Interviewer: What is the target?

Designer: The bacterial septation protein SpoVG, paired here with a nanobody. Every structure and binding effect is computed rather than measured.

Interviewer: The target sequence is: MSGIEITEIKIYPFDTSGVGGKTLAMAEITVNNALLIRGFRVIQTKSGGLFVGFPSVKGKDGKWRDQVAAIDNLAQTTIRDRIIEEYKNYGA

The starting nanobody is: EVQLQASGGGLVQAGGSLRLSCAASRSSGIIIDEGWYRQAPGKQRELVASIDYDGSTIYPDSVKGRFAISRDNAENTVYLQMNSLKPEDTAVYYCNTDLSDGRDFWGQGTQVTVSS

The two are predicted to dock like this:
């Protein structure tokens, strides 16, 4: 779990709430100054909370499949919290 | 796809209680919101309770303090505890699940009838 470091986060506003969507932004992260991962989504719940969707693709059967997954719970929480923090700072 | 089966409705006297259950088939995506809606004859479907992935809940004022939504992730089941029922709570109750990819799914509904 301590083997990853998020060294950069970029937020790209993409607010779909005006057309009934739940996505507020897209995000990218750079890990260990070495690996760029694109395709994160910042999603708003009905209560106004924030969720981070990991990069995924839609298959021919209509199902979305994650292309990047955090196997460790701490890694998942770290990635989510850092993206959410950056999103909130972007809007500030 | 997600199949939702709502159950637990019935006839109950005013002041009584019911617990609704919504069992989900195996999920094919990431769930962000689960909830209950109701629709009385001639009325629009309205939100009754919602719980998000983080456990945050919403209730409209008409049921706040009387209804409680809860979730059992091990059984893929969402519950609605309805207390202090009133005749105006009479409706068909539908459970709903929203996925992170924008898809939403609905159960068939279960009738709740509250007699005065």
């Amino acid at each position: 779990m301590s083997g990853i470091e998020i060294t950069e986060i970029k937020i790209y506003p993409f607010d779909t709430s005006g057309v009934g969507g739940k996505t507020l932004a897209m995000a990218e992260i750079t890990v260990n100054n070495a690996l760029l991962i694109r395709g994160f989504r910042v999603i708003q719940t009905k209560s106004g909370g924030l969720f981070v969707g990991f990069p995924s693709v839609k298959g021919k059967d209509g199902k979305w499949r994650d292309q990047v997954a955090a196997i460790d719970n701490l890694a998942q929480t770290t990635i989510r919290d850092r993206i959410i923090e950056e999103y909130k700072n972007y809007g500030a | 796809e997600v199949q939702l089966q709502a159950s637990g409705g019935g006839l109950v006297q005013a002041g009584g209680s019911l617990r609704l259950s919504c069992a989900a088939s195996r999920s094919s995506g990431i769930i962000i919101d689960e909830g209950w809606y109701r629709q009385a004859p001639g009325k629009q479907r309205e939100l009754v309770a919602s719980i998000d992935y983080d456990g945050s809940t919403i209730y409209p004022d008409s049921v706040k303090g009387r209804f409680a939504i809860s979730r059992d992730n091990a059984e893929n089941t969402v519950y609605l505890q309805m207390n202090s029922l009133k005749p105006e709570d009479t409706a068909v109750y539908y459970c709903n699940t929203d996925l992170s990819d924008g898809r939403d799914f609905w159960g068939q509904g279960t009738q709740v009838t509250v007699s005065s």

Numbering runs sequentially along each chain, with no antibody scheme. Where is the site?

Designer: Mostly on the target's strands, including R41, T45, F51, W64 and D66, with K22, K46 and S47 in loops. Each trial edits the best nanobody so far, the parent sequence. The starting one has no reliable pose, so its contacts are unknown.

Interviewer: Which way does predicted affinity move with Y to Q at position 53 and S to N at 56 in CDR2, plus D to G at 101 in CDR3?

Designer: Downward. The pose stays uncertain, so contacts can't explain why.

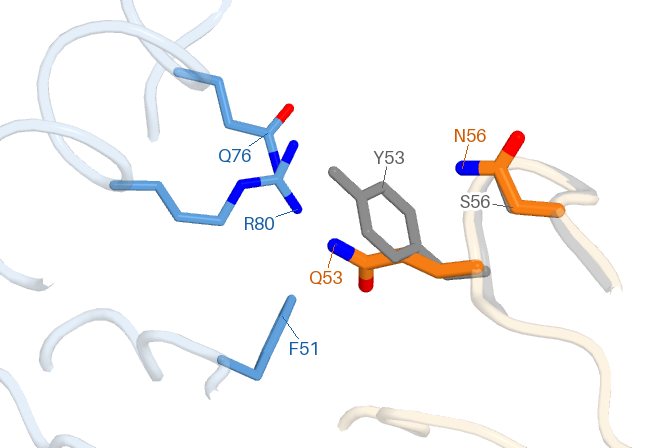
Y to Q at 53 and S to N at 56 near target F51, Q76 and R80, with the old binder laid onto the new pose, old side chains gray, new ones orange and target residues blue. These views use one predicted model apiece and draw its polar contacts as dashes; the text goes by what most predictions agree on, which may be fewer bonds.

Interviewer: Any binding benefit from D to S at position 33 in CDR1 and S to Y at 50 in CDR2?

Designer: None; it's a predicted liability. A charge goes and a ring arrives, but neither can be placed reliably.

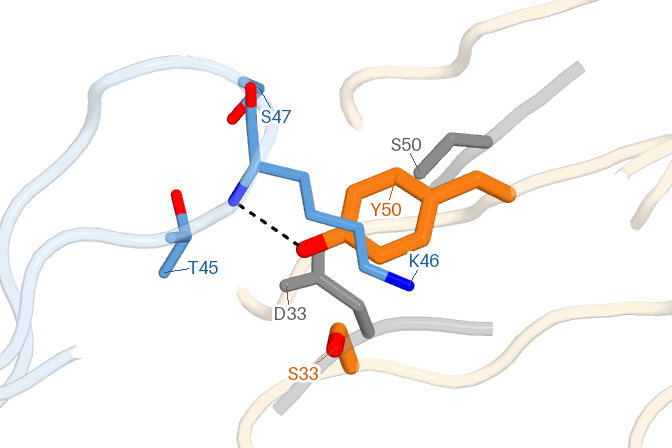
S to Y at 50 and D to S at 33, with target T45, K46 and S47.

Interviewer: Are I to E at position 32 in CDR1, D to N at 52 in CDR2 and S to Y at 100 in CDR3 tolerated without loss of affinity?

Designer: No, predicted affinity is lost, again with no dependable pose to interpret.

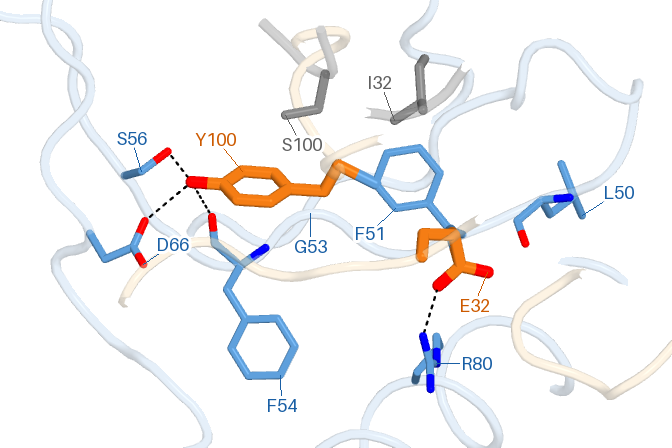
S to Y at 100 and I to E at 32, with target F51, D66 and R80.

Interviewer: Would I to L at position 32, D to V at 33 and S to L at 50 be worth keeping?

Designer: No, predicted binding declines. These hydrophobic side chains leave the pose unresolved.

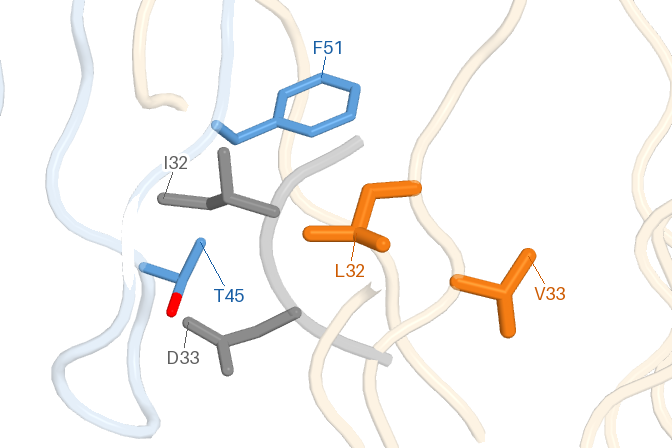
I to L at 32 and D to V at 33 near target T45 and F51, with the old binder laid onto the new pose.

Interviewer: True or false: with D to N at position 33, S to Q at 50 and R to N at 103 in CDR3, the nanobody no longer binds as well as the parent sequence.

Designer: True, it is predicted to bind less well. The pose is too uncertain to blame any one amide.

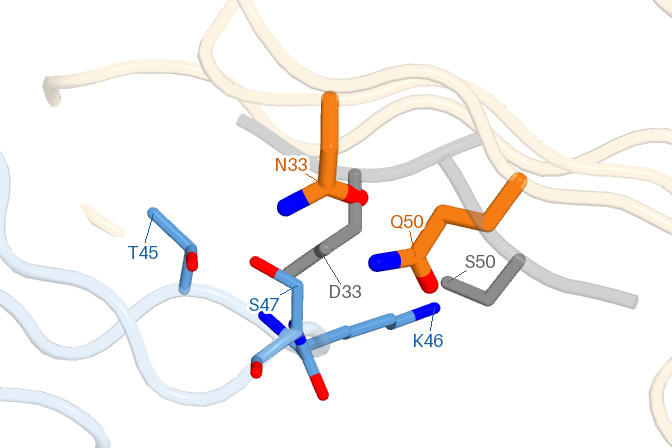
D to N at 33 and S to Q at 50, with target T45, K46 and S47.

Interviewer: Does the variant with G to R at position 29 and I to P at 30 in CDR1, plus S to R at 56, outperform the parent sequence?

Designer: Yes, by a large predicted margin, and it becomes the parent sequence. A credible pose appears: R29 lies against target W64 and forms a salt bridge with target D66, P30 meets target F51, and R56 rests on target G49. Arginine can pair with an acid while covering an aromatic ring, and proline may stiffen CDR1, though the credit belongs to the three edits together.

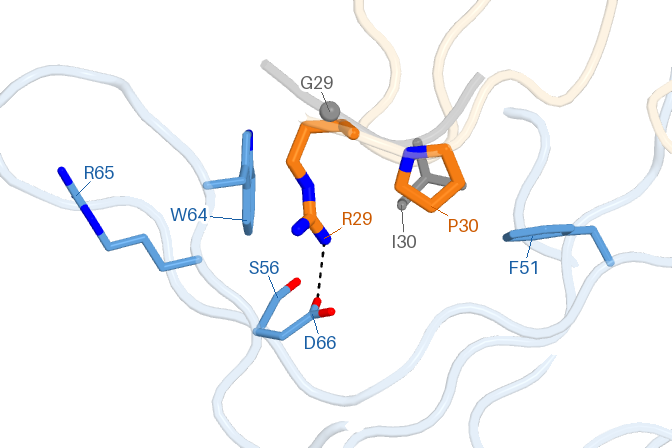
G to R at 29 and I to P at 30, with target F51, W64 and D66.

Interviewer: In CDR3, S100 touches target F51 and makes a backbone hydrogen bond to target R41, while G102 has no steady contact. Where does affinity go with S to V at position 100 and G to D at 102?

Designer: Upward in the prediction, so both edits join the parent sequence. V100 keeps both contacts, D102 forms a salt bridge with target R41, and the nanobody's R103 now reaches target W64. The added charge pair and a greasier neighbour for the phenyl ring may both help.

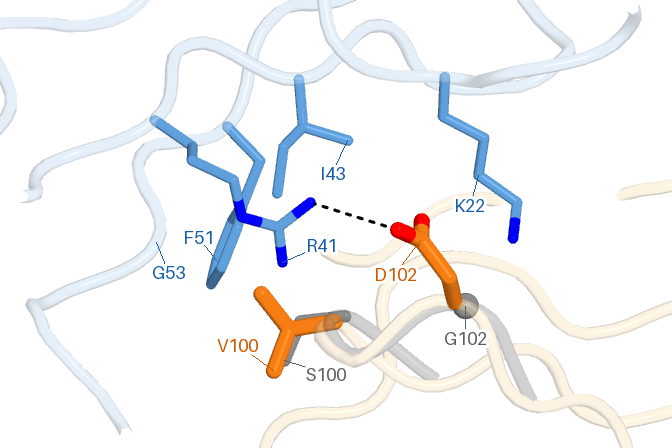
S to V at 100 and G to D at 102, with target R41, I43 and F51.

Interviewer: The nanobody's S50 touches target K46, I58 in CDR2 touches target S47, and D104 in CDR3 has no steady partner. Any benefit from S to T at position 50, I to K at 58 and D to E at 104?

Designer: No predicted benefit, no harm, so the parent sequence stays. T50 and K58 keep those partners, and E104 finds none. Target S47 loses a hydrogen bond from D52 but gains a backbone one with R56, perhaps an even trade.

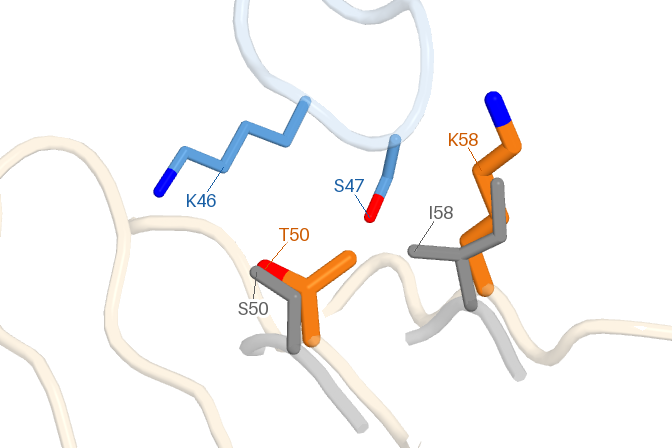
I to K at 58 and S to T at 50, with target K46 and S47.

Interviewer: The nanobody's Y53 lies against target T45, L50 and F51 and hydrogen-bonds to the L50 backbone; nearby D54 has no steady contact. Are Y to F at position 53, D to G at 54 and S to T at 50, beside target K46, tolerated?

Designer: Yes, with predicted affinity about unchanged, though they aren't adopted. F53 keeps the packing without the hydrogen bond, suggesting the ring matters more than the hydroxyl. T50 still meets target K46, and G54 stays free. V100 gains target I43, while N96 loses its hydrogen bond to target K46.

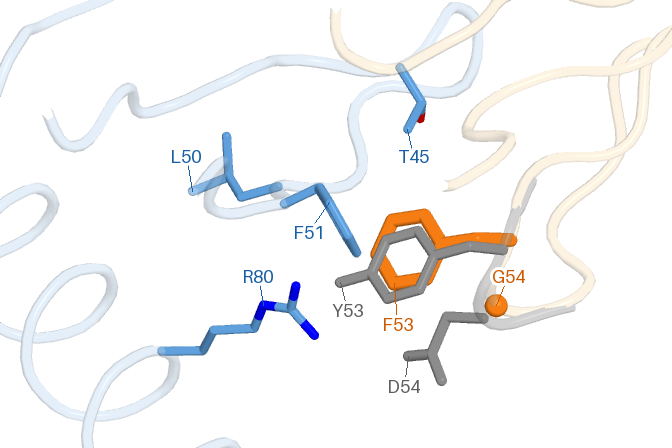
Y to F at 53 and D to G at 54, with target T45, L50 and F51.

Interviewer: The nanobody's I32 contacts target K22 and F51, R56 target G49, and D101 target W64. Would I to L at position 32, R to S at 56 and D to L at 101 be worth keeping?

Designer: No, predicted binding declines sharply. L32 meets target I43, T45 and F51, S56 only grazes target S47, and L101 contacts target R41 and W64. Both V100 and D102 lose their bonds to target R41, which the new packing probably can't repay.

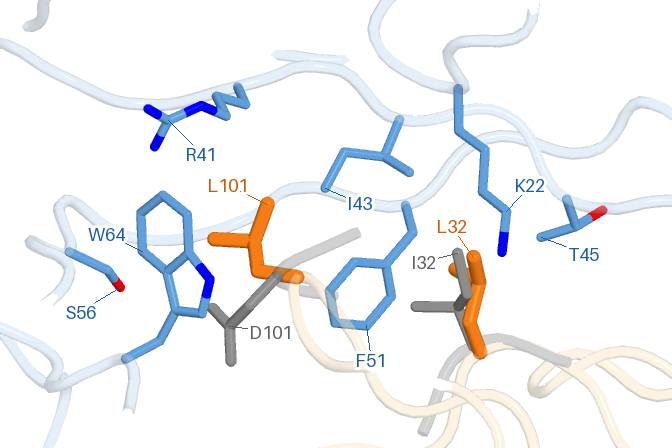
I to L at 32 and D to L at 101, with target R41, F51 and W64.

Interviewer: S28 in CDR1 has no steady partner, and Y53 sits against target T45, L50 and F51. True or false: S to D at position 28 with Y to F at 53 weakens binding.

Designer: False; it is predicted to bind about as well, and the parent sequence stands. D28 also finds no partner, and F53 keeps all three neighbours. Again the hydroxyl looks dispensable.

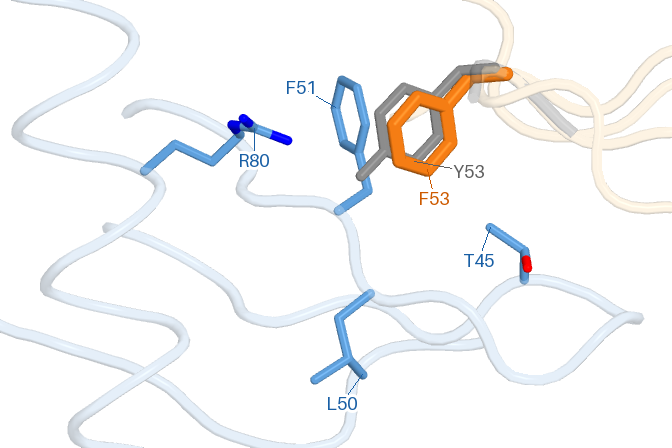
Y to F at 53, with target T45, L50 and F51.

Interviewer: The nanobody's R29 engages target W64 and D66, and R56 target G49. D33 touches target T45 and K46, hydrogen-bonding to the K46 backbone. Do R to T at position 29, D to G at 33 and R to Q at 56 outperform the parent sequence?

Designer: No, they underperform heavily in the prediction and are dropped. No trustworthy pose remains, plausibly because several anchors go at once.

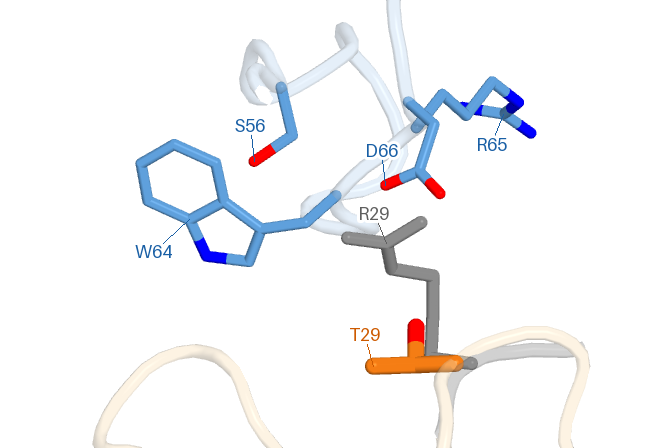
R to T at 29, with target W64, R65 and D66.

Interviewer: The nanobody's R29 bridges to target D66, while Y53 and V100 both touch target F51. Which way does affinity move with R to A at position 29, Y to I at 53 and V to L at 100?

Designer: Steeply downward in the prediction, so none is kept. A29 just brushes target W64, I53 retains only target F51, and L100 turns to target I43. D54 gains a salt bridge with target R80, but those to target D66 and R41 vanish, and P30 leaves target F51. The losses likely add up.

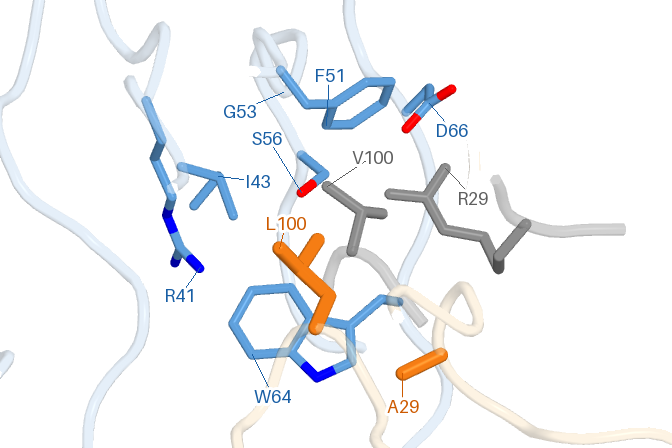
V to L at 100 and R to A at 29, with target I43, F51 and W64.

Interviewer: With Y53 against target T45, L50 and F51, and I58 against target S47, any benefit from Y to F at position 53 and I to K at 58?

Designer: Neither benefit nor harm is predicted, and the parent sequence is retained. F53 packs as tyrosine does. K58 keeps target S47 and hydrogen-bonds to the target's K46 backbone, and R56 adds a backbone bond to target S47. These bonds may simply replace ones made with water.

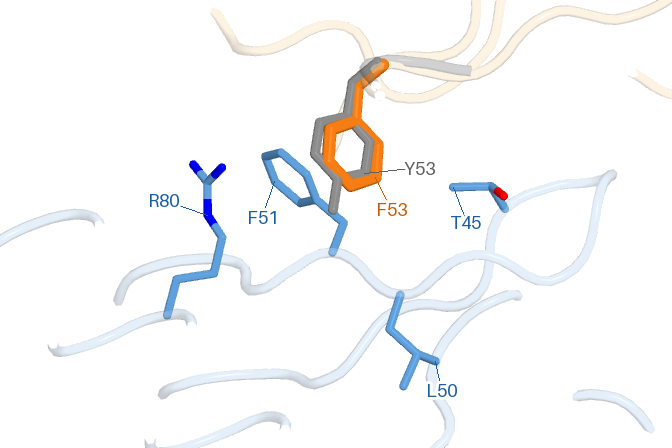
Y to F at 53, with target L50, F51 and R80.

Interviewer: The nanobody's R29 holds target W64 and D66, V100 meets target R41 and F51, and D104 is free. Are R to P at position 29, V to A at 100 and D to E at 104 tolerated?

Designer: No, much predicted affinity is lost, so they are discarded. A100 keeps valine's contacts and E104 stays free, but P29 scarcely reaches target W64 and cannot form a salt bridge. Y37 and D98 also lose bonds to target K46 and K22, respectively. Losing arginine is the leading suspect, though it isn't isolated.

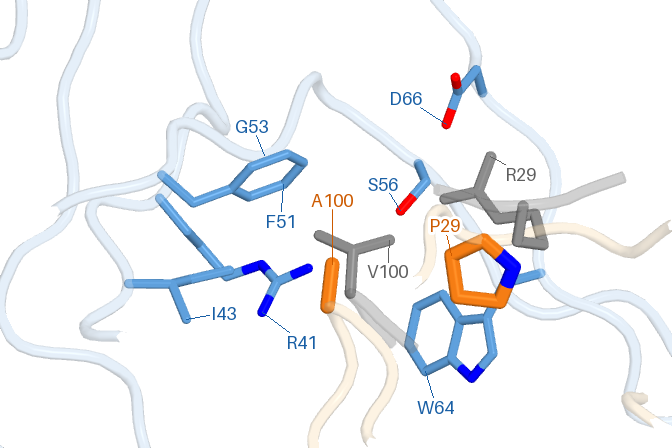
V to A at 100 and R to P at 29, with target R41, F51 and W64.

Interviewer: In CDR3, N96 hydrogen-bonds to target K46, and D98 forms salt bridges with target K22 and K46. Would N to L at position 96 and D to E at 98 be worth keeping, alongside R to A at 29, by target W64 and D66?

Designer: No, predicted binding falls greatly. The pose shifts. A29 touches target W64 without the D66 bridge, L96 merely rests against target K46, and E98 bridges only to target K22, bonding to the K46 backbone instead. New contacts with target S47 apparently can't replace the lost charge pairs.

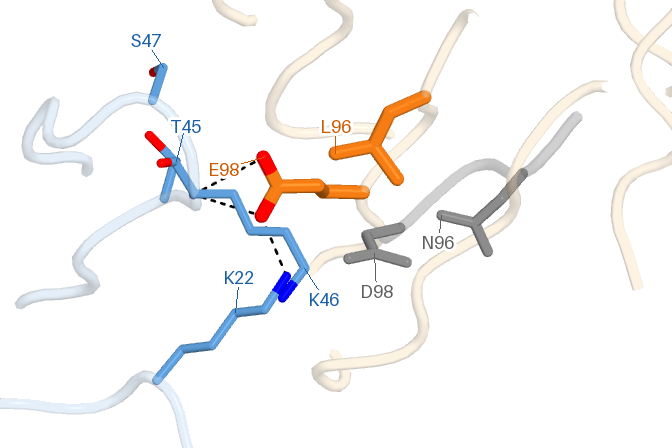
D to E at 98 and N to L at 96, with target K22, K46 and S47.

Interviewer: The nanobody's D33 bonds to the target's K46 backbone, and Y53 to its L50 backbone. True or false: D to Y at position 33 with Y to V at 53 weakens binding.

Designer: True, it is predicted to bind far less well and isn't kept. Y33 touches target K46 and S47 without that bond, and V53 reaches only target F51. Y37 and D52 lose hydrogen bonds, and R29 ends up near the like-charged target R41, although D101 pairs with that arginine. Added bulk at 33 and lost reach at 53 may both disturb the fit.

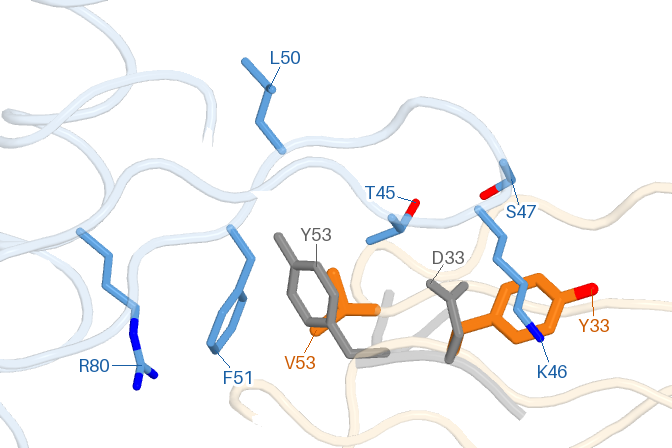
Y to V at 53 and D to Y at 33, with target T45, K46 and F51.

Interviewer: The nanobody's D52 hydrogen-bonds to target T45 and S47, and D101 touches target W64. Does D to T at position 52 with D to K at 101 outperform the parent sequence?

Designer: No, it is predicted to underperform badly, and the pose becomes unreliable. Removing two acids and adding a lysine probably suits this positively charged surface poorly.

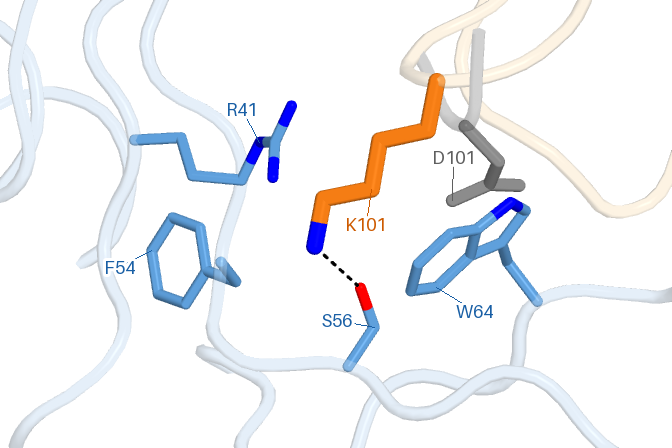
D to K at 101, with target R41, F54 and W64.

Interviewer: Which design is best overall?

Designer: The one from the seventh trial, carrying R29, P30, R56, V100 and D102. Its predicted binding far exceeds the starting nanobody's, with moderate confidence in the interface. Its sequence is: EVQLQASGGGLVQAGGSLRLSCAASRSSRPIIDEGWYRQAPGKQRELVASIDYDGRTIYPDSVKGRFAISRDNAENTVYLQMNSLKPEDTAVYYCNTDLVDDRDFWGQGTQVTVSS

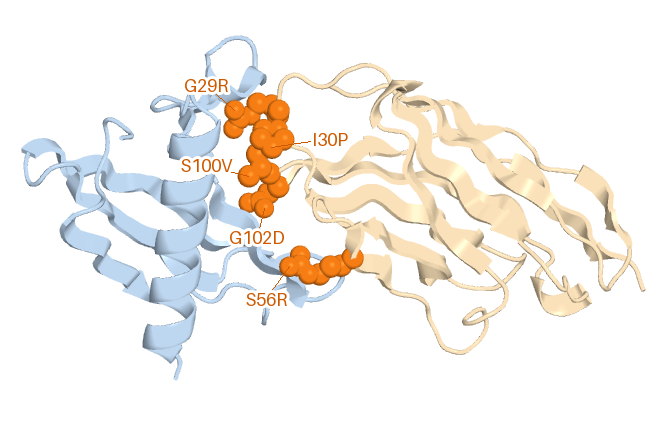
The final complex, with the target pale blue, the binder pale orange and side chains that differ from the start as orange spheres.

Interviewer: What does this target want from a binder?

Designer: The predictions favor matched charges around an aromatic patch. They favor arginine at nanobody position 29 for target W64 and D66, and aspartates at 98 and 102 for the target's K22, K46 and R41. Target F51 is covered by P30, I32, V100 and an aromatic ring at 53, either tyrosine or phenylalanine. The nanobody's polar D33, Y37, D52 and N96 hold the target's T45 to S47 stretch, with R56 nearby on target G49.

Threonine at 50, lysine at 58 and the tested edits at 28, 54 and 104 look neutral. The predictions argue against replacing R29, putting a branched aliphatic residue at 53, or stripping acids from the interface, though each warning comes from edits made in combination.